Nanobody design against a Vibrio DUF3019 domain-containing protein

The target is a DUF3019 domain-containing protein from Vibrio, possibly a single domain of it, with the sequence: MKHKLFIALGLSLFGTAAMAQSLPPASIQSLGCDQATNRCSLTLNLEQVGPAECTANQITWESDSEQGKLAVALLSSAMMTNHQVEIELSNACYNALPELASFNVLARKSVK

The starting nanobody, numbered sequentially along its chain, is: EVQLVESGGGLVQPGGSLRLSCTTSTSLSSLLLVGWYRQAPGKQRELVASIVLESITIYADSMKGRFTISRDNARNTVFLEMNNLTTEDTAVYYCNALRLSSSGQIVFYWGQGTQVTVSS

Co-folded model of the target and the binder:
């Protein structure tokens, strides 16, 4: 039987943001934070992501908010234990980097 | 540095129950995440349960309904209650914690692990 660990973070974003971009399941290659800007970023095993205005190899988010800290905790744990993630990007850009809107951490496949 | 010490593992028959404890050397409120992982022989380490931001509980699907994570802030202790155990629950269970420092460092801490063996 295949088990999927579906950690649904109920990030409710009100308002009609421009079209969000859903990325395919991917592995996190790096994740880091910068105290000077209160921002974190990660890279996936995908080359370029994001809207035309900020297509890059990194995805960023604010680290000071409750949601940002939750993202650090869950995404860092996923990277450390080799879980794949599904990332959804907003249309927002920060310093030419696409912004994180939401994510799911996927269970690793278990064999039957 | 944060030290994590597990206890409560052991041998139990199928259908039995165990309660694991993890005592931390620092206040639980200073940790972004505390939780339990397990590793069976020949398998990768997997999430069992975690508490994030002091109150958000997350369980792996296969443990939901059988396992309960909780914490006692006064004792700096995290618990895992495991019920209706099967042989597939046999593993070393590790307590872990995540700290995000004010400098932006992401630091994970792991205990030594406690063996849980479910066998008739």
């Amino acid at each position: 039987m295949k088990h999927k660990l579906f950690i649904a973070l109920g990030l409710s974003l009100f308002g009609t943001a421009a079209m969000a971009q859903s990325l395919p399941p991917a592995s996190i290659q790096s994740l880091g934070c910068d105290q000077a800007t209160n921002r974190c970023s990660l890279t996936l095993n995908l080359e370029q992501v994001g809207p035309a205005e900020c297509t890059a190899n990194q995805i960023t988010w604010e680290s000071d908010s409750e949601q940002g800290k939750l993202a650090v905790a869950l995404l860092s744990s996923a990277m450390m234990t080799n879980h794949q993630v599904e990332i959804e990007l907003s249309n927002a850009c920060y310093n030419a980097l696409p912004e994180l809107a939401s994510f799911n951490v996927l269970a690793r496949k278990s064999v039957k | 540095e944060v030290q994590l010490v597990e206890s409560g593992g052991g041998l139990v028959q199928p259908g039995g129950s165990l309660r694991l404890s993890c005592t931390t050397s620092t206040s639980l409120s200073s940790l972004l995440l505390v939780g339990w992982y397990r590793q069976a022989p020949g398998k990768q380490r997997e999430l069992v349960a975690s508490i994030v931001l002091e109150s958000i509980t997350i369980y792996a699907d296969s443990m939901k309904g059988r396992f309960t994570i909780s914490r006692d802030n006064a004792r700096n202790t995290v618990f895992l209650e495991m019920n209706n155990l099967t042989t597939e629950d046999t593993a070393v269970y590790y307590c872990n914690a995540l700290r995000l420092s004010s400098s932006g460092q992401i630091v994970f801490y792991w205990g030594q692990g406690t063996q849980v063996t479910v066998s008739s």

Every structure and every effect on binding described here comes from computation, not from experiment.

The first step, T57I in the binder's CDR2, leaves predicted binding about the same. Neither threonine nor isoleucine makes steady contact with the target, although binder L53 loses its contact with target E66. The starting design remains the parent sequence, the best so far and the one from which the next change is made.

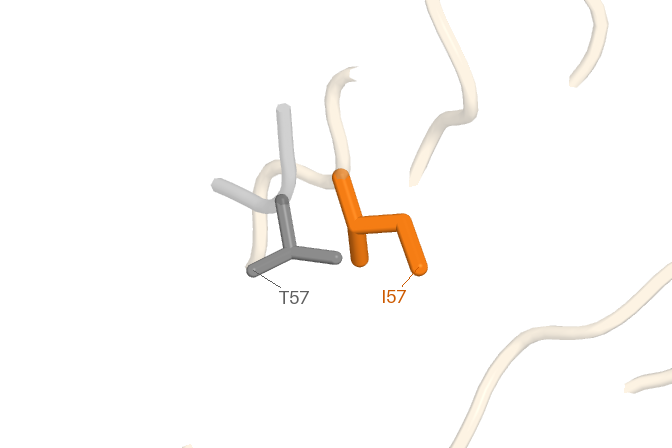
T57I has no target residue close enough to draw; close-ups show the old side chain in gray, the new one in orange and target residues in blue. Throughout, dashed lines are the polar contacts of just the one model drawn; the text goes by what most predictions agree on, which may be fewer bonds.

L33F, in CDR1, is predicted to impair binding. The leucine rests against A73 in a helix of the target, whereas the phenylalanine variant cannot be placed on the target with confidence. A rigid ring may fit poorly where the leucine meets this small side chain. L33 stays.

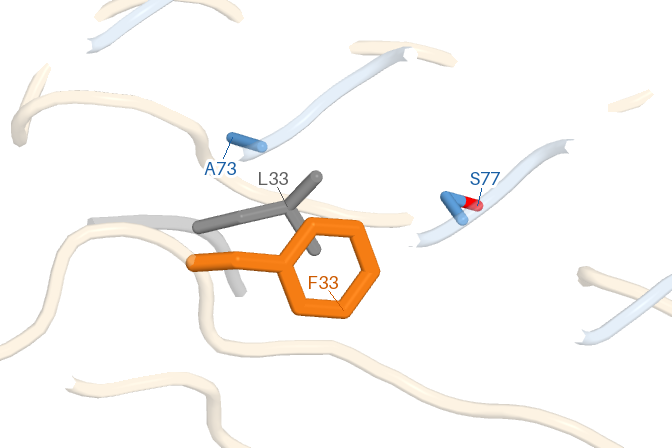
L33F is shown with target A73 and S77.

G104K, in CDR3, is expected to help. The glycine only grazes target C33. The lysine lies along target C33, D34, Q35 and N38, in and beside the target's strands, and forms a salt bridge with target D64 in a loop. The likely reason for the gain is that lysine offers both a long hydrocarbon stem for packing and a positive tip for the aspartate. K104 joins the parent sequence.

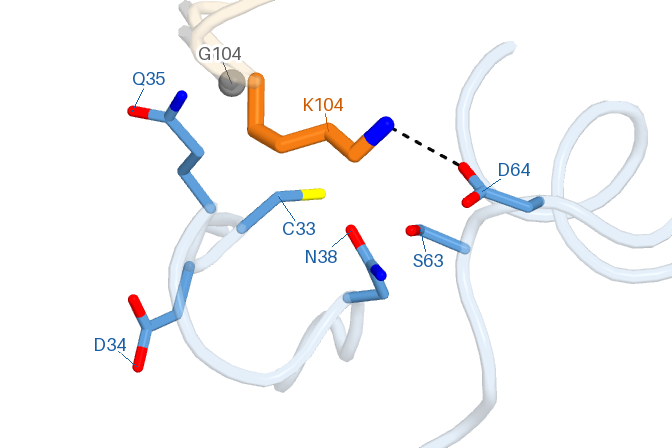
G104K is shown with target C33, D34, Q35, N38, S63 and D64.

S101T, also in CDR3, comes out ahead in the prediction and is carried forward. Neither residue has a steady contact with the target, so the contacts do not explain the gain. The branched threonine may influence the shape of the loop.

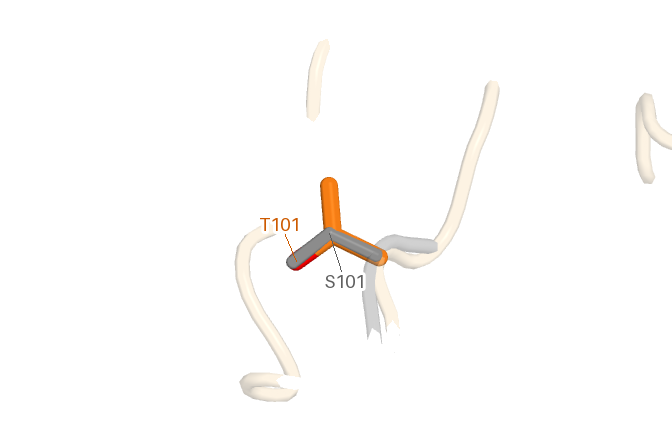
S101T is shown with no target residue in drawing range.

The next step pairs L32G in CDR1 with S102P in CDR3, and is strongly disfavored by the calculation. In the parent sequence, L32 packs against K69 and V72 on the target helix, and S102 just brushes target Q35. The variant has no reliable docked position. Glycine removes a hydrophobic side chain and proline restricts the backbone, so either could be responsible. Both are dropped.

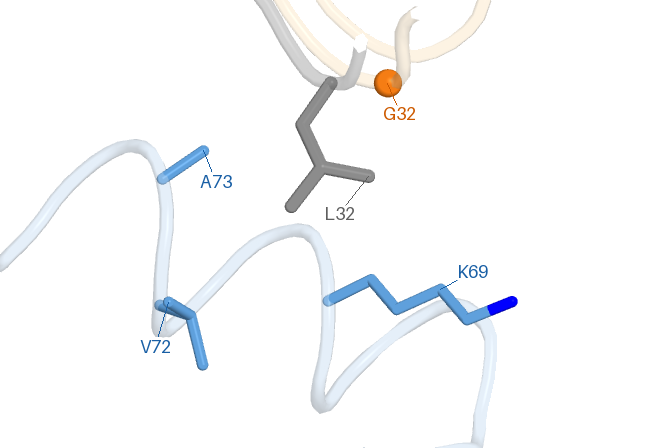
L32G is shown with target K69, V72 and A73.

S55R, in CDR2, makes little difference to predicted binding. The serine has no steady partner, while the arginine forms a salt bridge with target E66, and binder I56 picks up a contact with target L70. The charge pair may only repay the cost of ordering a long side chain and stripping water from it. The parent sequence keeps S55.

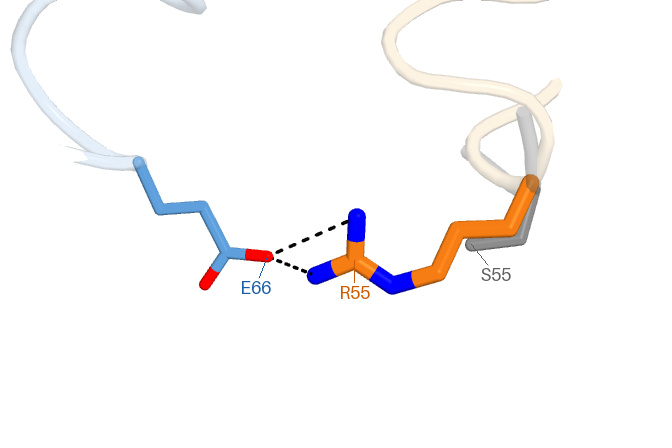
S55R is shown with target E66.

L33F, now on the parent sequence with K104 and T101, is expected to hurt considerably. This time there is a modelled complex to inspect, and the ring hardly reaches target A73, against which the leucine packs. Binder Y37 gains a hydrogen bond to target S77, but that does not rescue the variant. The larger side chain appears to fit less well, and the change is set aside.

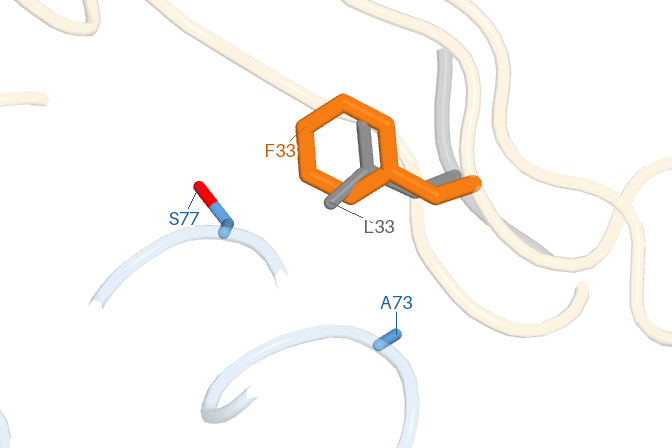
L33F is shown beside target A73 and S77.

L32Y falls far behind in the prediction. The leucine's contacts with target K69 and V72 give way to a model with no dependable binding pose. Because this change is made alone, it shows that position 32 is sensitive. Leucine probably suits the valine and the hydrocarbon part of the lysine better than a large ring with a polar tip does. L32 is retained.

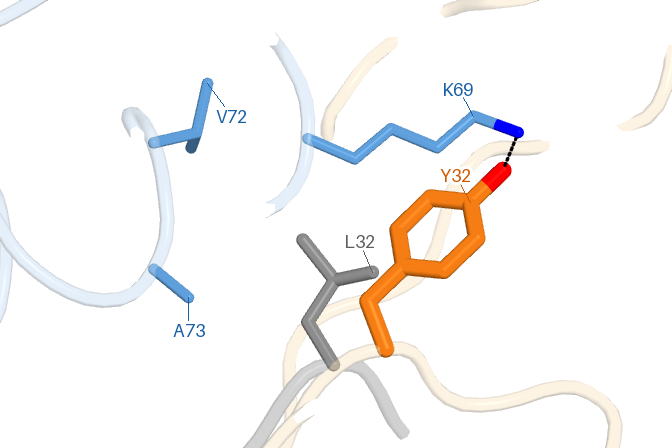
L32Y is shown with target K69, V72 and A73.

L53T, in CDR2, is predicted to impair binding. The leucine packs against E66 and L70 on the target helix, while the threonine makes only a glancing contact with target K69. Binder I56 gains a contact with target L70 without making up the loss. Threonine is plausibly too short and polar to cover this surface, and the parent sequence is unchanged.

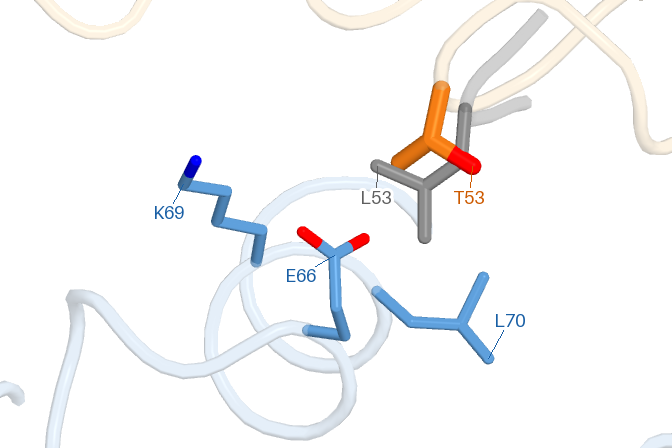
L53T is shown with target E66, K69 and L70.

T57I, tried on the current parent sequence, comes out level with it in the prediction. Position 57 again has no steady target contact with either residue, and the change is not kept.

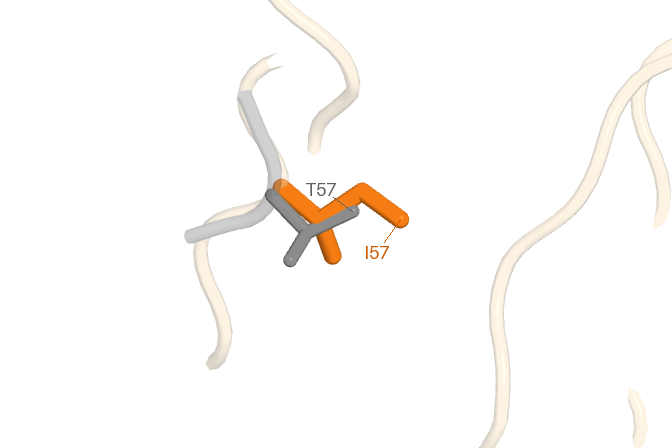
T57I is shown with no target residue near enough to appear.

L33I and L53M together are expected to hurt badly. I33 still packs against target A73, and M53 retains the leucine's contacts with target E66 and L70 while adding K69. Binder L100 also gains a contact with target V72. These contacts do not explain the loss. Isoleucine's branching near the backbone or methionine's flexibility could be costly, but the step cannot separate them. Neither is carried forward.

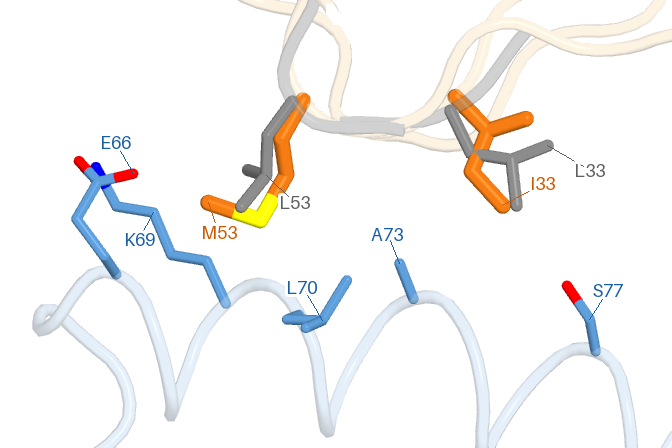
L53M and L33I are shown with target E66, K69, L70, A73 and S77.

The calculation favors R99E, in CDR3, and it enters the parent sequence. Neither the arginine nor the glutamate touches the target steadily. Reversing the charge might alter longer-range electrostatics or the loop's conformation, but no direct contact accounts for the result.

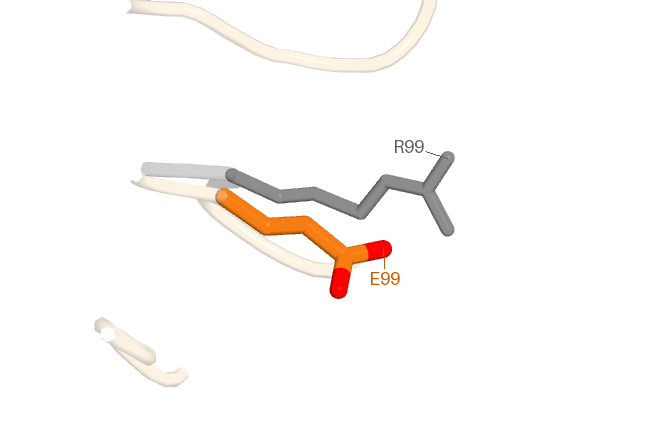
R99E is shown without target residues, as none lies close enough.

With E99 in place, T57I again has no clear effect on predicted binding. Both side chains remain without a steady partner on the target, which suggests that the interface is indifferent to this swap. T57 stays.

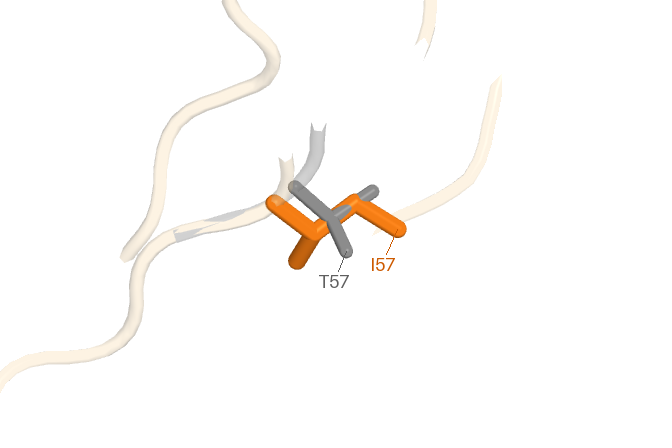
T57I is shown with no target residue nearby to draw.

F108M, in CDR3, is predicted to impair binding severely. The phenylalanine lies against S76, S77 and M80 on the target helix. Methionine keeps the contacts with target S77 and M80 but loses S76, while binder L32 gains a contact with target A73. Both side chains are hydrophobic, so the broad, rigid face of the ring is probably what matters here. The parent sequence keeps F108.

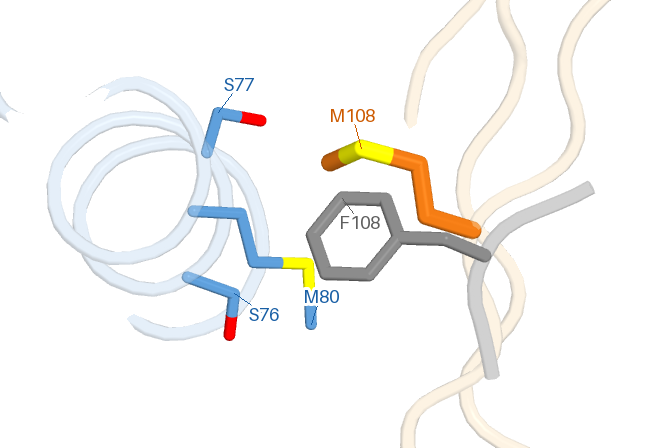
F108M is shown with target S76, S77 and M80.

Combining L33F with L53I puts the design far behind in the prediction. I53 packs against target K69 and L70, just as L53 does in the current parent sequence. F33 trades the leucine's packing on target A73 for faint contacts with A73 and S77, and binder Y37 again hydrogen bonds to target S77. L33F is already disfavored alone and could explain the loss, leaving the effect of L53I unknown. Both are discarded.

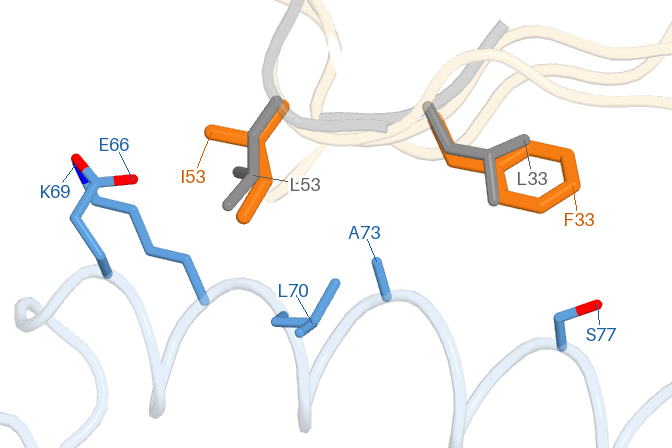
L53I and L33F are shown with target E66, K69, L70, A73 and S77.

L33Y with F108T is heavily disfavored by the calculation. In the parent sequence, L33 meets target A73 and F108 meets target S76, S77 and M80, but the variant yields no trustworthy pose. Adding a ring at position 33 and removing one at 108 both echo earlier losses, though their separate shares cannot be judged here. Neither change is kept.

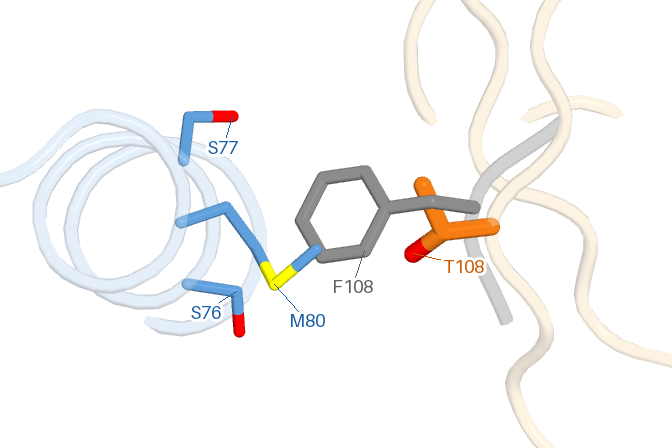
F108T is shown with target S76, S77 and M80, with the variant laid onto the earlier design's pose.

S103R, in CDR3, is predicted neither to help nor to hurt appreciably. The arginine packs against target Q35, which the serine only skims, and binder L53 regains its contact with target E66. Extra contact with a polar loop residue seems to be worth little here, so S103 remains.

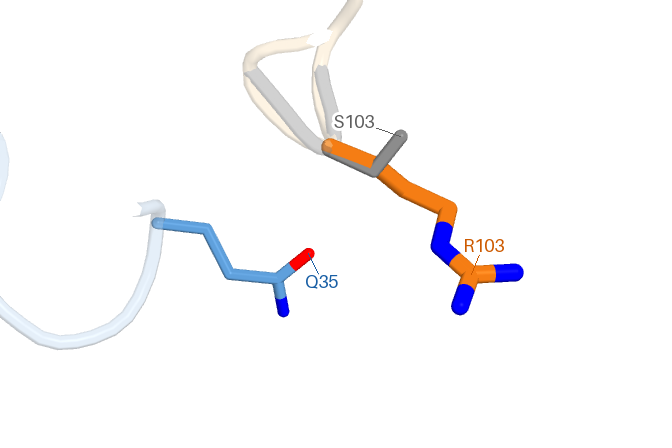
S103R is shown with target Q35.

N96T and Q105E, made together in CDR3, are predicted to improve binding. Neither position has a steady target contact before or after. Elsewhere, two framework residues of the binder gain hydrogen bonds, Y37 to target S77 and Q44 to target N82, while binder F108 loses its contact with target S77. A small shift in how the nanobody sits may underlie the gain, but neither change can be credited alone. Both are carried forward.

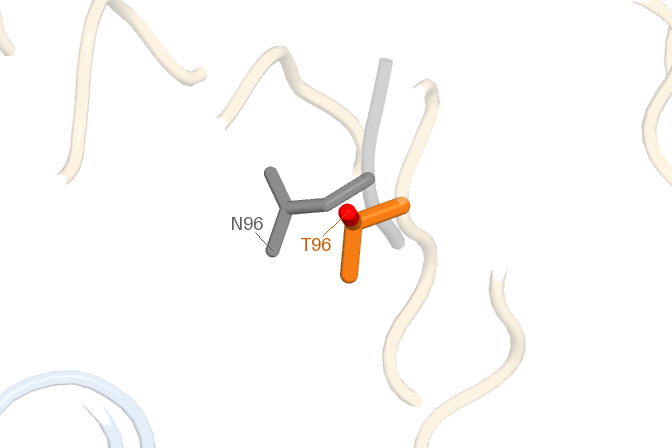
N96T is shown with no target residue within drawing distance.

The resulting design is the best overall. It carries N96T, R99E, S101T, G104K and Q105E, has a confidently modelled interface, and comes out far ahead of the start in the prediction. Its sequence is: EVQLVESGGGLVQPGGSLRLSCTTSTSLSSLLLVGWYRQAPGKQRELVASIVLESITIYADSMKGRFTISRDNARNTVFLEMNNLTTEDTAVYYCTALELTSSKEIVFYWGQGTQVTVSS

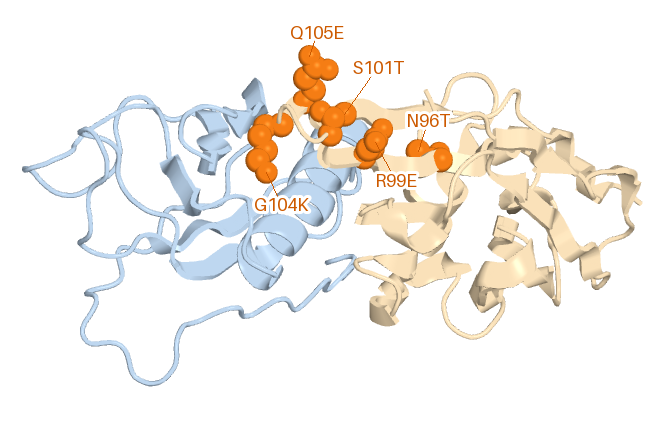
The whole final complex is shown with the target in pale blue, the binder in pale orange and the side chains that differ from the start as orange spheres.

The predictions favor a binder that covers the target's helical surface from E66 to T81 with well-fitting hydrophobic side chains. That means leucine at binder position 32 against target K69 and V72, leucine at 53 against target E66, K69 and L70, and phenylalanine at 108 against target S76 and M80. Leucine also remains the best-supported choice at binder position 33, although it is not among the final model's main contacts. Beside the helix, the calculation favors lysine at binder position 104, lying along target C33 to Q35 and N38 and pairing with D64. It also favors T101, E99 and the T96 and E105 pair in CDR3, apparently for indirect reasons.

Other binder residues support the final modelled interface but are not varied here. V52 meets target L70, L100 and I106 meet target C33, and Y37, R45 and W110 gather around target M80. Binder Q44, R45 and E46 make polar contacts with target R108.

The predictions argue against aromatic rings at binder positions 32 and 33, a short polar residue at 53, and loss of the ring at 108. They give no clear reward for isoleucine at 57, or for arginine at 55 or 103 despite the new contacts it makes.